Side-chain choices for a minibinder against an iron-only hydrogenase system regulator

An arginine stands among leucines and glycines where a strand runs beside a helix in the target, a bacterial iron-only hydrogenase system regulator. A 64-residue minibinder meets this site with a helix and a strand of its own. All structures and binding changes described here are computed predictions, not observations.

Target sequence: MHAKRHLICGIHITDRLQHAVKVQELLTQYGKFIKTRLGLHEVGEGNDSPNGLLLLEFLDDEAAFTKFTGDIAKVEGIEVQKMIFEHP

Starting binder: GVVEVGGVVVETLDAPRELLREADKLFLKLILKSDPEFVKVYVVITYDPEEKRVTMVIRQVRRQ

Predicted starting complex, target first:
Amino acid sequence: MHAKRHLICGIHITDRLQHAVKVQELLTQYGKFIKTRLGLHEVGEGNDSPNGLLLLEFLDDEAAFTKFTGDIAKVEGIEVQKMIFEHP
Amino acid sequence: GVVEVGGVVVETLDAPRELLREADKLFLKLILKSDPEFVKVYVVITYDPEEKRVTMVIRQVRRQ
């Protein structure tokens, strides 16, 4: 059975040390709904604004996806963008 | 070049919450921690719900 939707979100994290525990807790809480976690870290000049970029691919459970993206968007220093592909 | 630090396939038959929690902790530690030795870090965790298998791949690119 093929999923008809692709539920993907991008998460940009600033102030990483202050909020890492909350982000980890949310990832683990929703962990069974998350098919793929991709994380990227680029080191710029110095340590003044290191950022984390996460891409998450959810299993086709729109309720879990919507709840997670809403919850993590409330965390200070986090920006969330969603991509939902509903086809073929 | 690119220097891969390691690839790990963790096979679990009943992916316990403790394993996923520890994997998420390491994932965020690698993504959010600054280390001047590395210019980039890529971490991928995949979860196969039918096999209940968690796979974690880590690539770290060193300054050379």
């Amino acid at each position: 059975m093929h999923a008809k939707r692709h539920l993907i979100c991008g998460i940009h994290i600033t102030d990483r040390l202050q909020h890492a525990v909350k982000v980890q807790e949310l990832l683990t809480q929703y962990g069974k709904f998350i098919k793929t976690r991709l994380g990227l870290h680029e080191v710029g000049e110095g340590n003044d604004s290191p950022n984390g970029l996460l891409l998450l691919e959810f299993l086709d459970d729109e309720a879990a996806f919507t709840k997670f993206t809403g919850d993590i968007a409330k965390v200070e220093g986090i920006e969330v963008q969603k991509m939902i592909f509903e086809h073929p | 070049g690119v220097v891969e630090v390691g690839g790990v396939v963790v096979e679990t038959l009943d992916a316990p919450r403790e394993l996923l929690r520890e994997a998420d902790k390491l994932f965020l530690k690698l993504i959010l921690k600054s280390d001047p030795e590395f210019v980039k870090v890529y971490v991928v965790i995949t979860y196969d719900p039918e096999e209940k298998r968690v796979t974690m791949v880590i690539r770290q690119v060193r300054r050379q």

That arginine, target R37, forms a salt bridge with D24 of the binder's helix. Further along the helix, F27, L28, I31 and L32 rest on largely nonpolar target residues. Each variant is made from the template, meaning the best design so far, and compared with it. All mutations are in the binder.

Q: Binder loop residue R17 only grazes target T28 and Q29. Is R17E predicted to bind better, worse or equally well?

A: Better, and R17E joins the template. The glutamate merely brushes T28, so direct contacts do not explain the gain. Negative charge may suit a site bearing target K32 and R37.

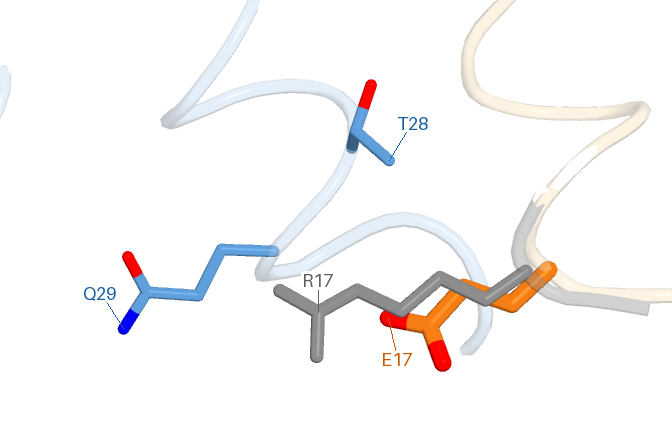
R17E beside target T28 and Q29, with the old side chain gray, the new one orange and target residues blue. Here and below, any dashes link polar atoms that lie close in one sampled model; the text goes by what most predictions agree on, which may be fewer bonds.

Q: Binder loop residue S34 lightly touches target H41, D48 and S49. Could S34P weaken the interaction?

A: Unlikely; it is predicted to strengthen it, and S34P is kept. Proline packs against H41, and its ring may also steady the loop.

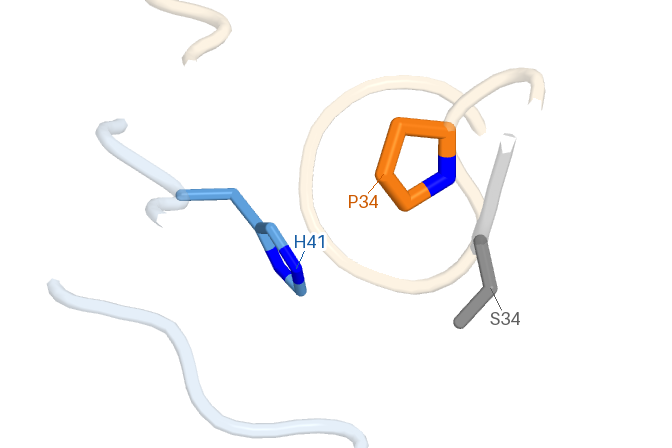
S34P beside target H41, with the old binder overlaid on the new pose.

Q: L28 in the binder's helix nestles against target V23, Q24 and L27. Would one expect L28I to bind less well than the template?

A: Yes, far weaker binding is expected, and leucine stays. No reliable pose emerges. Isoleucine branches closer to the backbone, which may suit both the helix and this patch poorly.

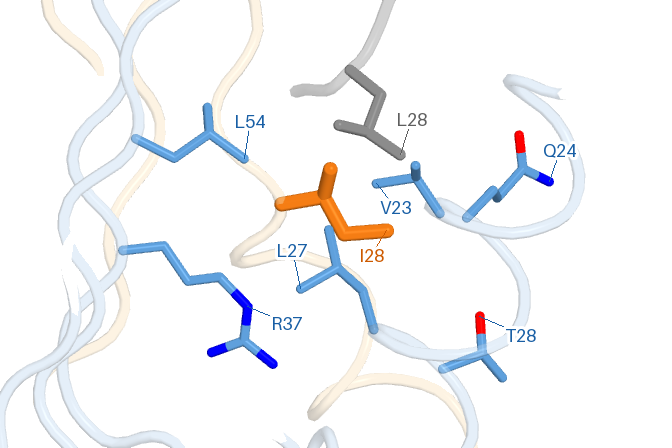
L28I overlaid on the template's pose, near target V23, Q24 and L27.

Q: K25 in the binder's helix lies against target Q24. Does predicted binding rise after K25T?

A: No, it falls sharply, so lysine remains. The variant cannot be placed with confidence. Threonine may be too short to reach Q24, and it is generally less at home in helices.

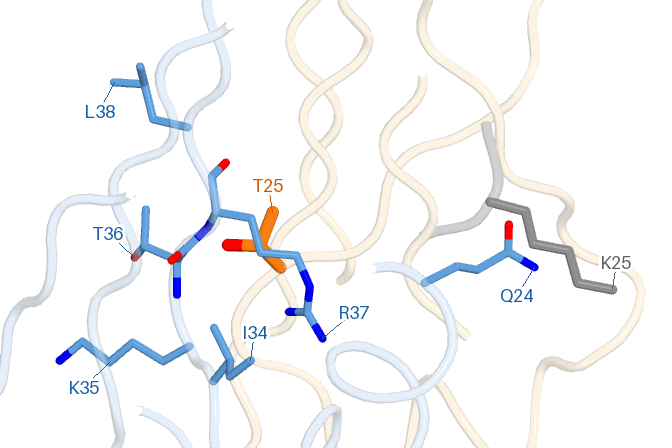
K25T overlaid on the template's pose, with target Q24 and I34 through L38.

Q: I31 in the binder's helix contacts target G39 and L40 and makes a backbone hydrogen bond to H41. What is the net effect of I31S?

A: A large predicted loss in binding, and the template is unchanged. No dependable bound arrangement is found. Small, polar serine probably cannot cover the target strand as isoleucine does.

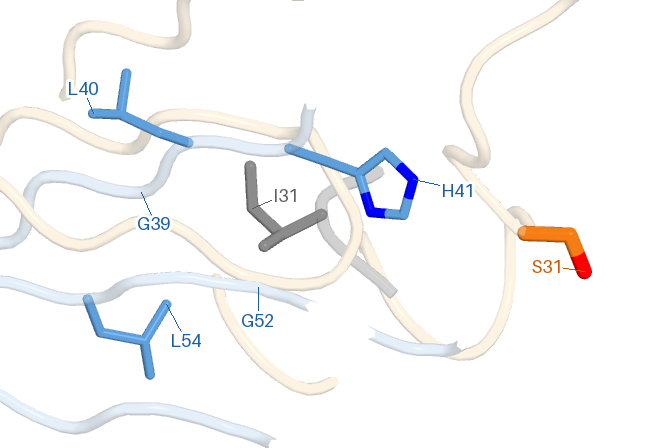
I31S overlaid on the template's pose, near target G39, L40 and H41.

Q: V44 on the binder's strand touches target L38. Does V44E make a better, worse or equivalent binder?

A: About equivalent in the prediction, so valine stays. Glutamate also rests against L38, suggesting that its carbon stem can supply this contact.

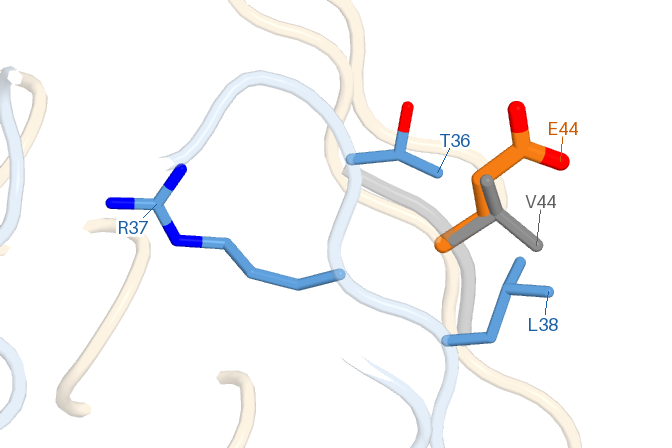
V44E with target T36, R37 and L38.

Q: R21 in the binder's helix leans on target T28. Could R21T weaken the interaction?

A: Yes, it is predicted to weaken it greatly, and the mutation is dropped. Without a trustworthy pose, contacts offer no explanation. Threonine's branching next to the backbone may unsettle the helix.

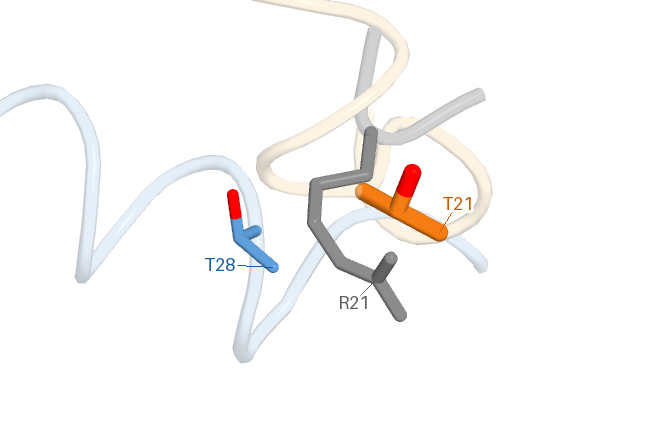
R21T overlaid on the template's pose, near target T28.

Q: V43 on the binder's strand pairs with target G39 through a hydrogen bond between backbones. Would one anticipate weaker binding from V43E?

A: Yes, weaker binding is predicted, and valine is retained. Glutamate keeps that bond, packs against G39 and forms a salt bridge with target R37, but the pose shifts. Binder F27, L28 and I31 gain contacts, while D24 loses its packing with target L27 and R37, and binder K25 leaves target Q24. The new charge pair seems to come at the expense of the helix's fit.

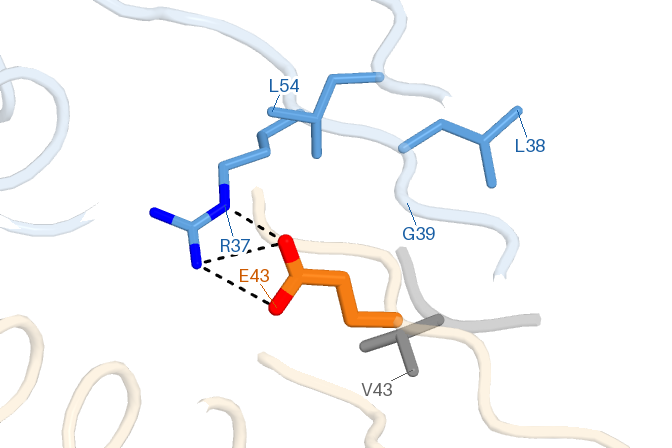
V43E with target R37, L38, G39 and L54.

Q: Binder I31 still covers target G39 and L40, with its backbone hydrogen bond to H41. Does computed binding rise after I31H?

A: No, it drops steeply, and isoleucine stays. The binder finds no convincing placement. Taken with serine, this suggests that the position needs nonpolar bulk of a suitable shape, which a flat, polar ring lacks.

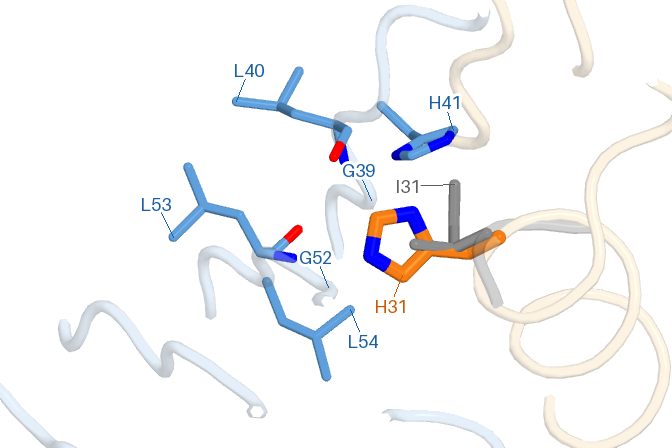
I31H with target G39, L40, H41 and L54.

Q: K40 on the binder's strand lies against target E42 and forms a salt bridge with it. What is the net effect of K40Q?

A: Essentially none is predicted, and the template keeps lysine. Glutamine gives up the bridge and only skims target H41, so that charge pair appears to add little.

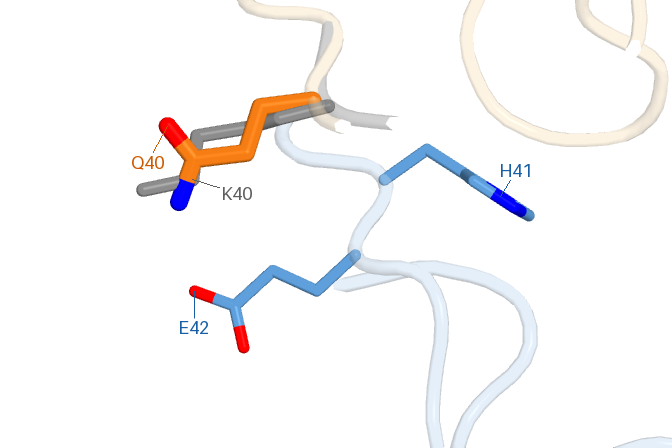
K40Q with target H41 and E42.

Q: D24 in the binder's helix sits against target L27 and R37, forming a salt bridge with the latter. Is D24K better, worse or equivalent?

A: A far worse binder is predicted, so aspartate remains. The pose is too uncertain to read, but lysine would put a positive charge beside R37, probably turning attraction into repulsion.

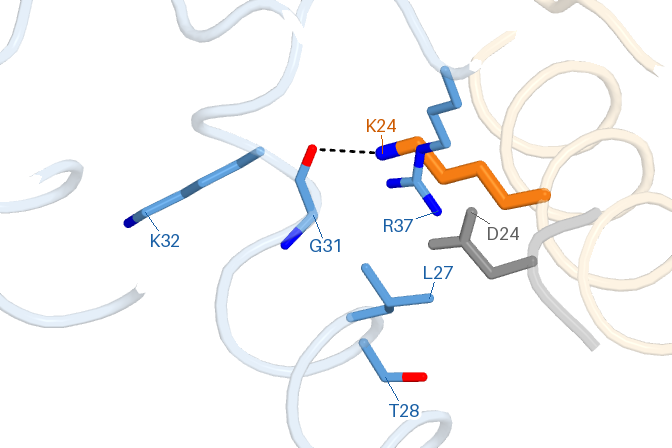
D24K with target L27, T28, K32 and R37.

Q: Could D24E, at the same binder position facing target L27 and R37, weaken the interaction?

A: Yes, modelled binding weakens, and aspartate again stays. Glutamate preserves both contacts and the salt bridge, but binder F27 loses its packing against target L27. Charge alone seems insufficient, since the longer side chain may disturb its neighbours' fit.

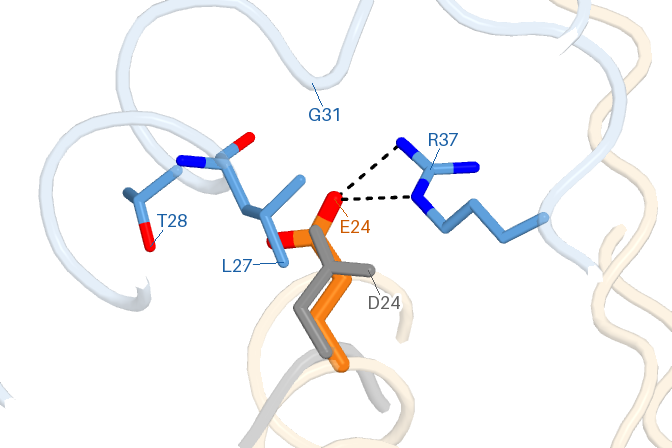
D24E with target L27, T28, G31 and R37.

Q: Binder L28 contacts V23, Q24 and L27 on the target's helix. Would one expect L28F to bind less well than the template?

A: Yes, weaker binding is expected, and leucine is kept. Phenylalanine meets target A20 and Q24 but leaves V23 and L27. Binder D24 also loses target L27, and binder K25 loses target Q24. As with isoleucine, being nonpolar apparently cannot make up for a different shape.

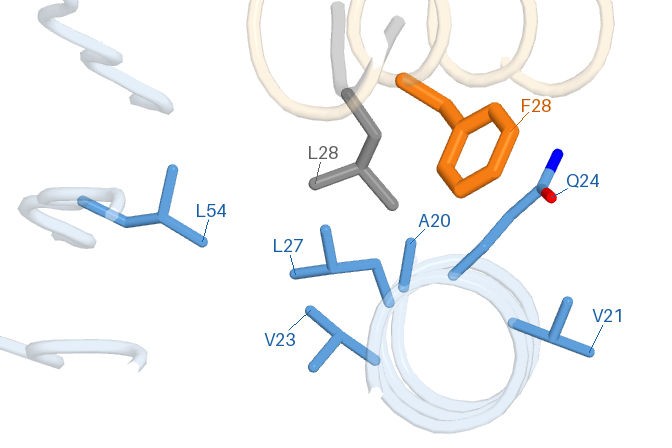
L28F with target A20, V23, Q24 and L27.

Q: L20 in the binder's helix rests on target G31, and Y42 in its strand rests on target L40. Does predicted binding rise after L20F/Y42V?

A: Yes, it rises, and both mutations enter the template. F20 spans target G31 and K32, V42 maintains the L40 contact, and binder R21 no longer packs against target T28. The ring's wider reach or valine's preference for strands could help, but this variant cannot separate the two.

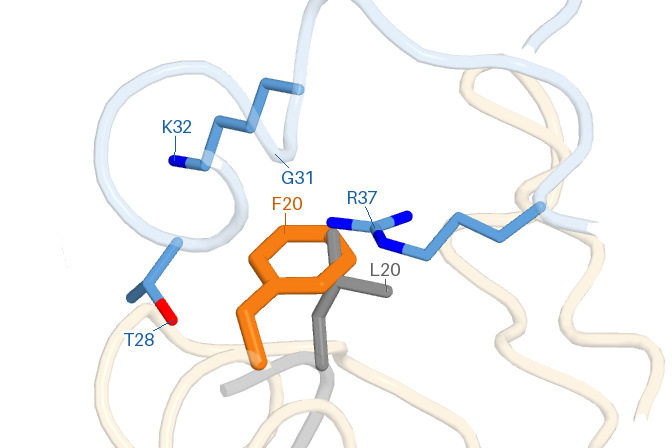
L20F with target T28, G31, K32 and R37.

Q: R21 in the binder's helix now only brushes target Q24 and T28. What is the net effect of R21E?

A: A large predicted gain in binding, and R21E is carried forward. Glutamate touches the same residues just as lightly. Elsewhere, binder E17 gains a salt bridge with target K32, and binder F20 reaches target R37. The benefit may be indirect: glutamate suits a helix better than threonine does, and its charge could help this end settle near those positive residues.

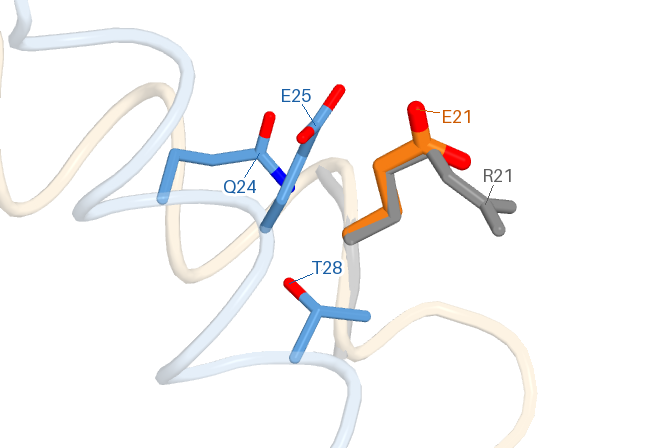
R21E with target Q24, E25 and T28.

Q: F20 in the binder's helix contacts target G31, K32 and R37, while binder loop residue K33 has no lasting target contact. Is F20L/K33N better, worse or equivalent?

A: Predicted binding is about equivalent, and neither mutation is adopted. L20 retains G31 and K32 but not R37, and N33 grazes target R16. Binder E21 gains packing with target T28, and binder L32 gains a backbone hydrogen bond to R16. Binder D24 gains packing with R37 but loses its hydrogen bonds to T28. These changes may offset one another, and the ring seems dispensable in this combination.

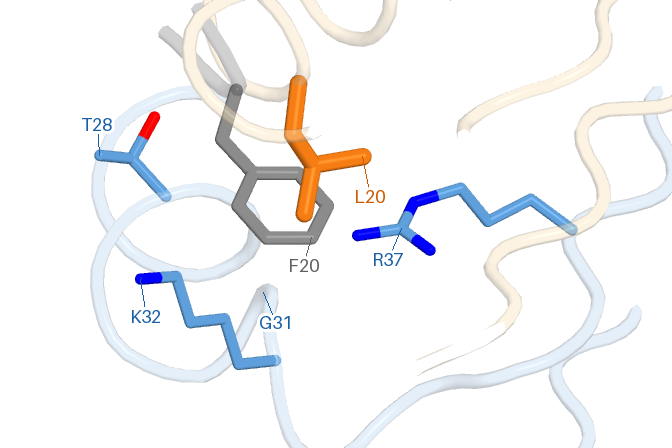
F20L with target T28, G31, K32 and R37.

The best design overall carries R17E/L20F/R21E/S34P/Y42V. It is predicted to bind far better than the starting binder, and its interface is modelled with confidence.

Final binder: GVVEVGGVVVETLDAPEELFEEADKLFLKLILKPDPEFVKVVVVITYDPEEKRVTMVIRQVRRQ

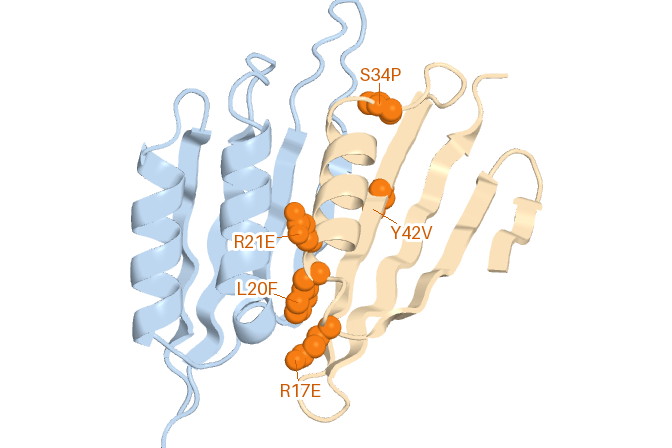
The final complex, with the target pale blue, the binder pale orange and side chains that differ from the start as orange spheres.

The predictions favor a binder whose strand residues V41, V43, I45 and Y47 pair through the backbone with target H41, G39, R37 and K35, respectively. Its helix supplies closely fitted side chains: a short acid at 24 for target R37, leucine at 28 for target V23, Q24 and L27, and isoleucine at 31 over target G39 and L40. Binder F27 spans the target's helix and strand, although no variant tests it.

Around this core, the predictions favor glutamates at binder positions 17 and 21, lysine at 25, proline at 34, and a large nonpolar residue at 20 together with valine at 42. Positions 40 and 44 tolerate the mutations tried. The predictions disfavor threonine at 21 or 25, a longer or positive side chain at 24, isoleucine or phenylalanine at 28, polar residues at 31, and glutamate at 43, even though it adds a salt bridge.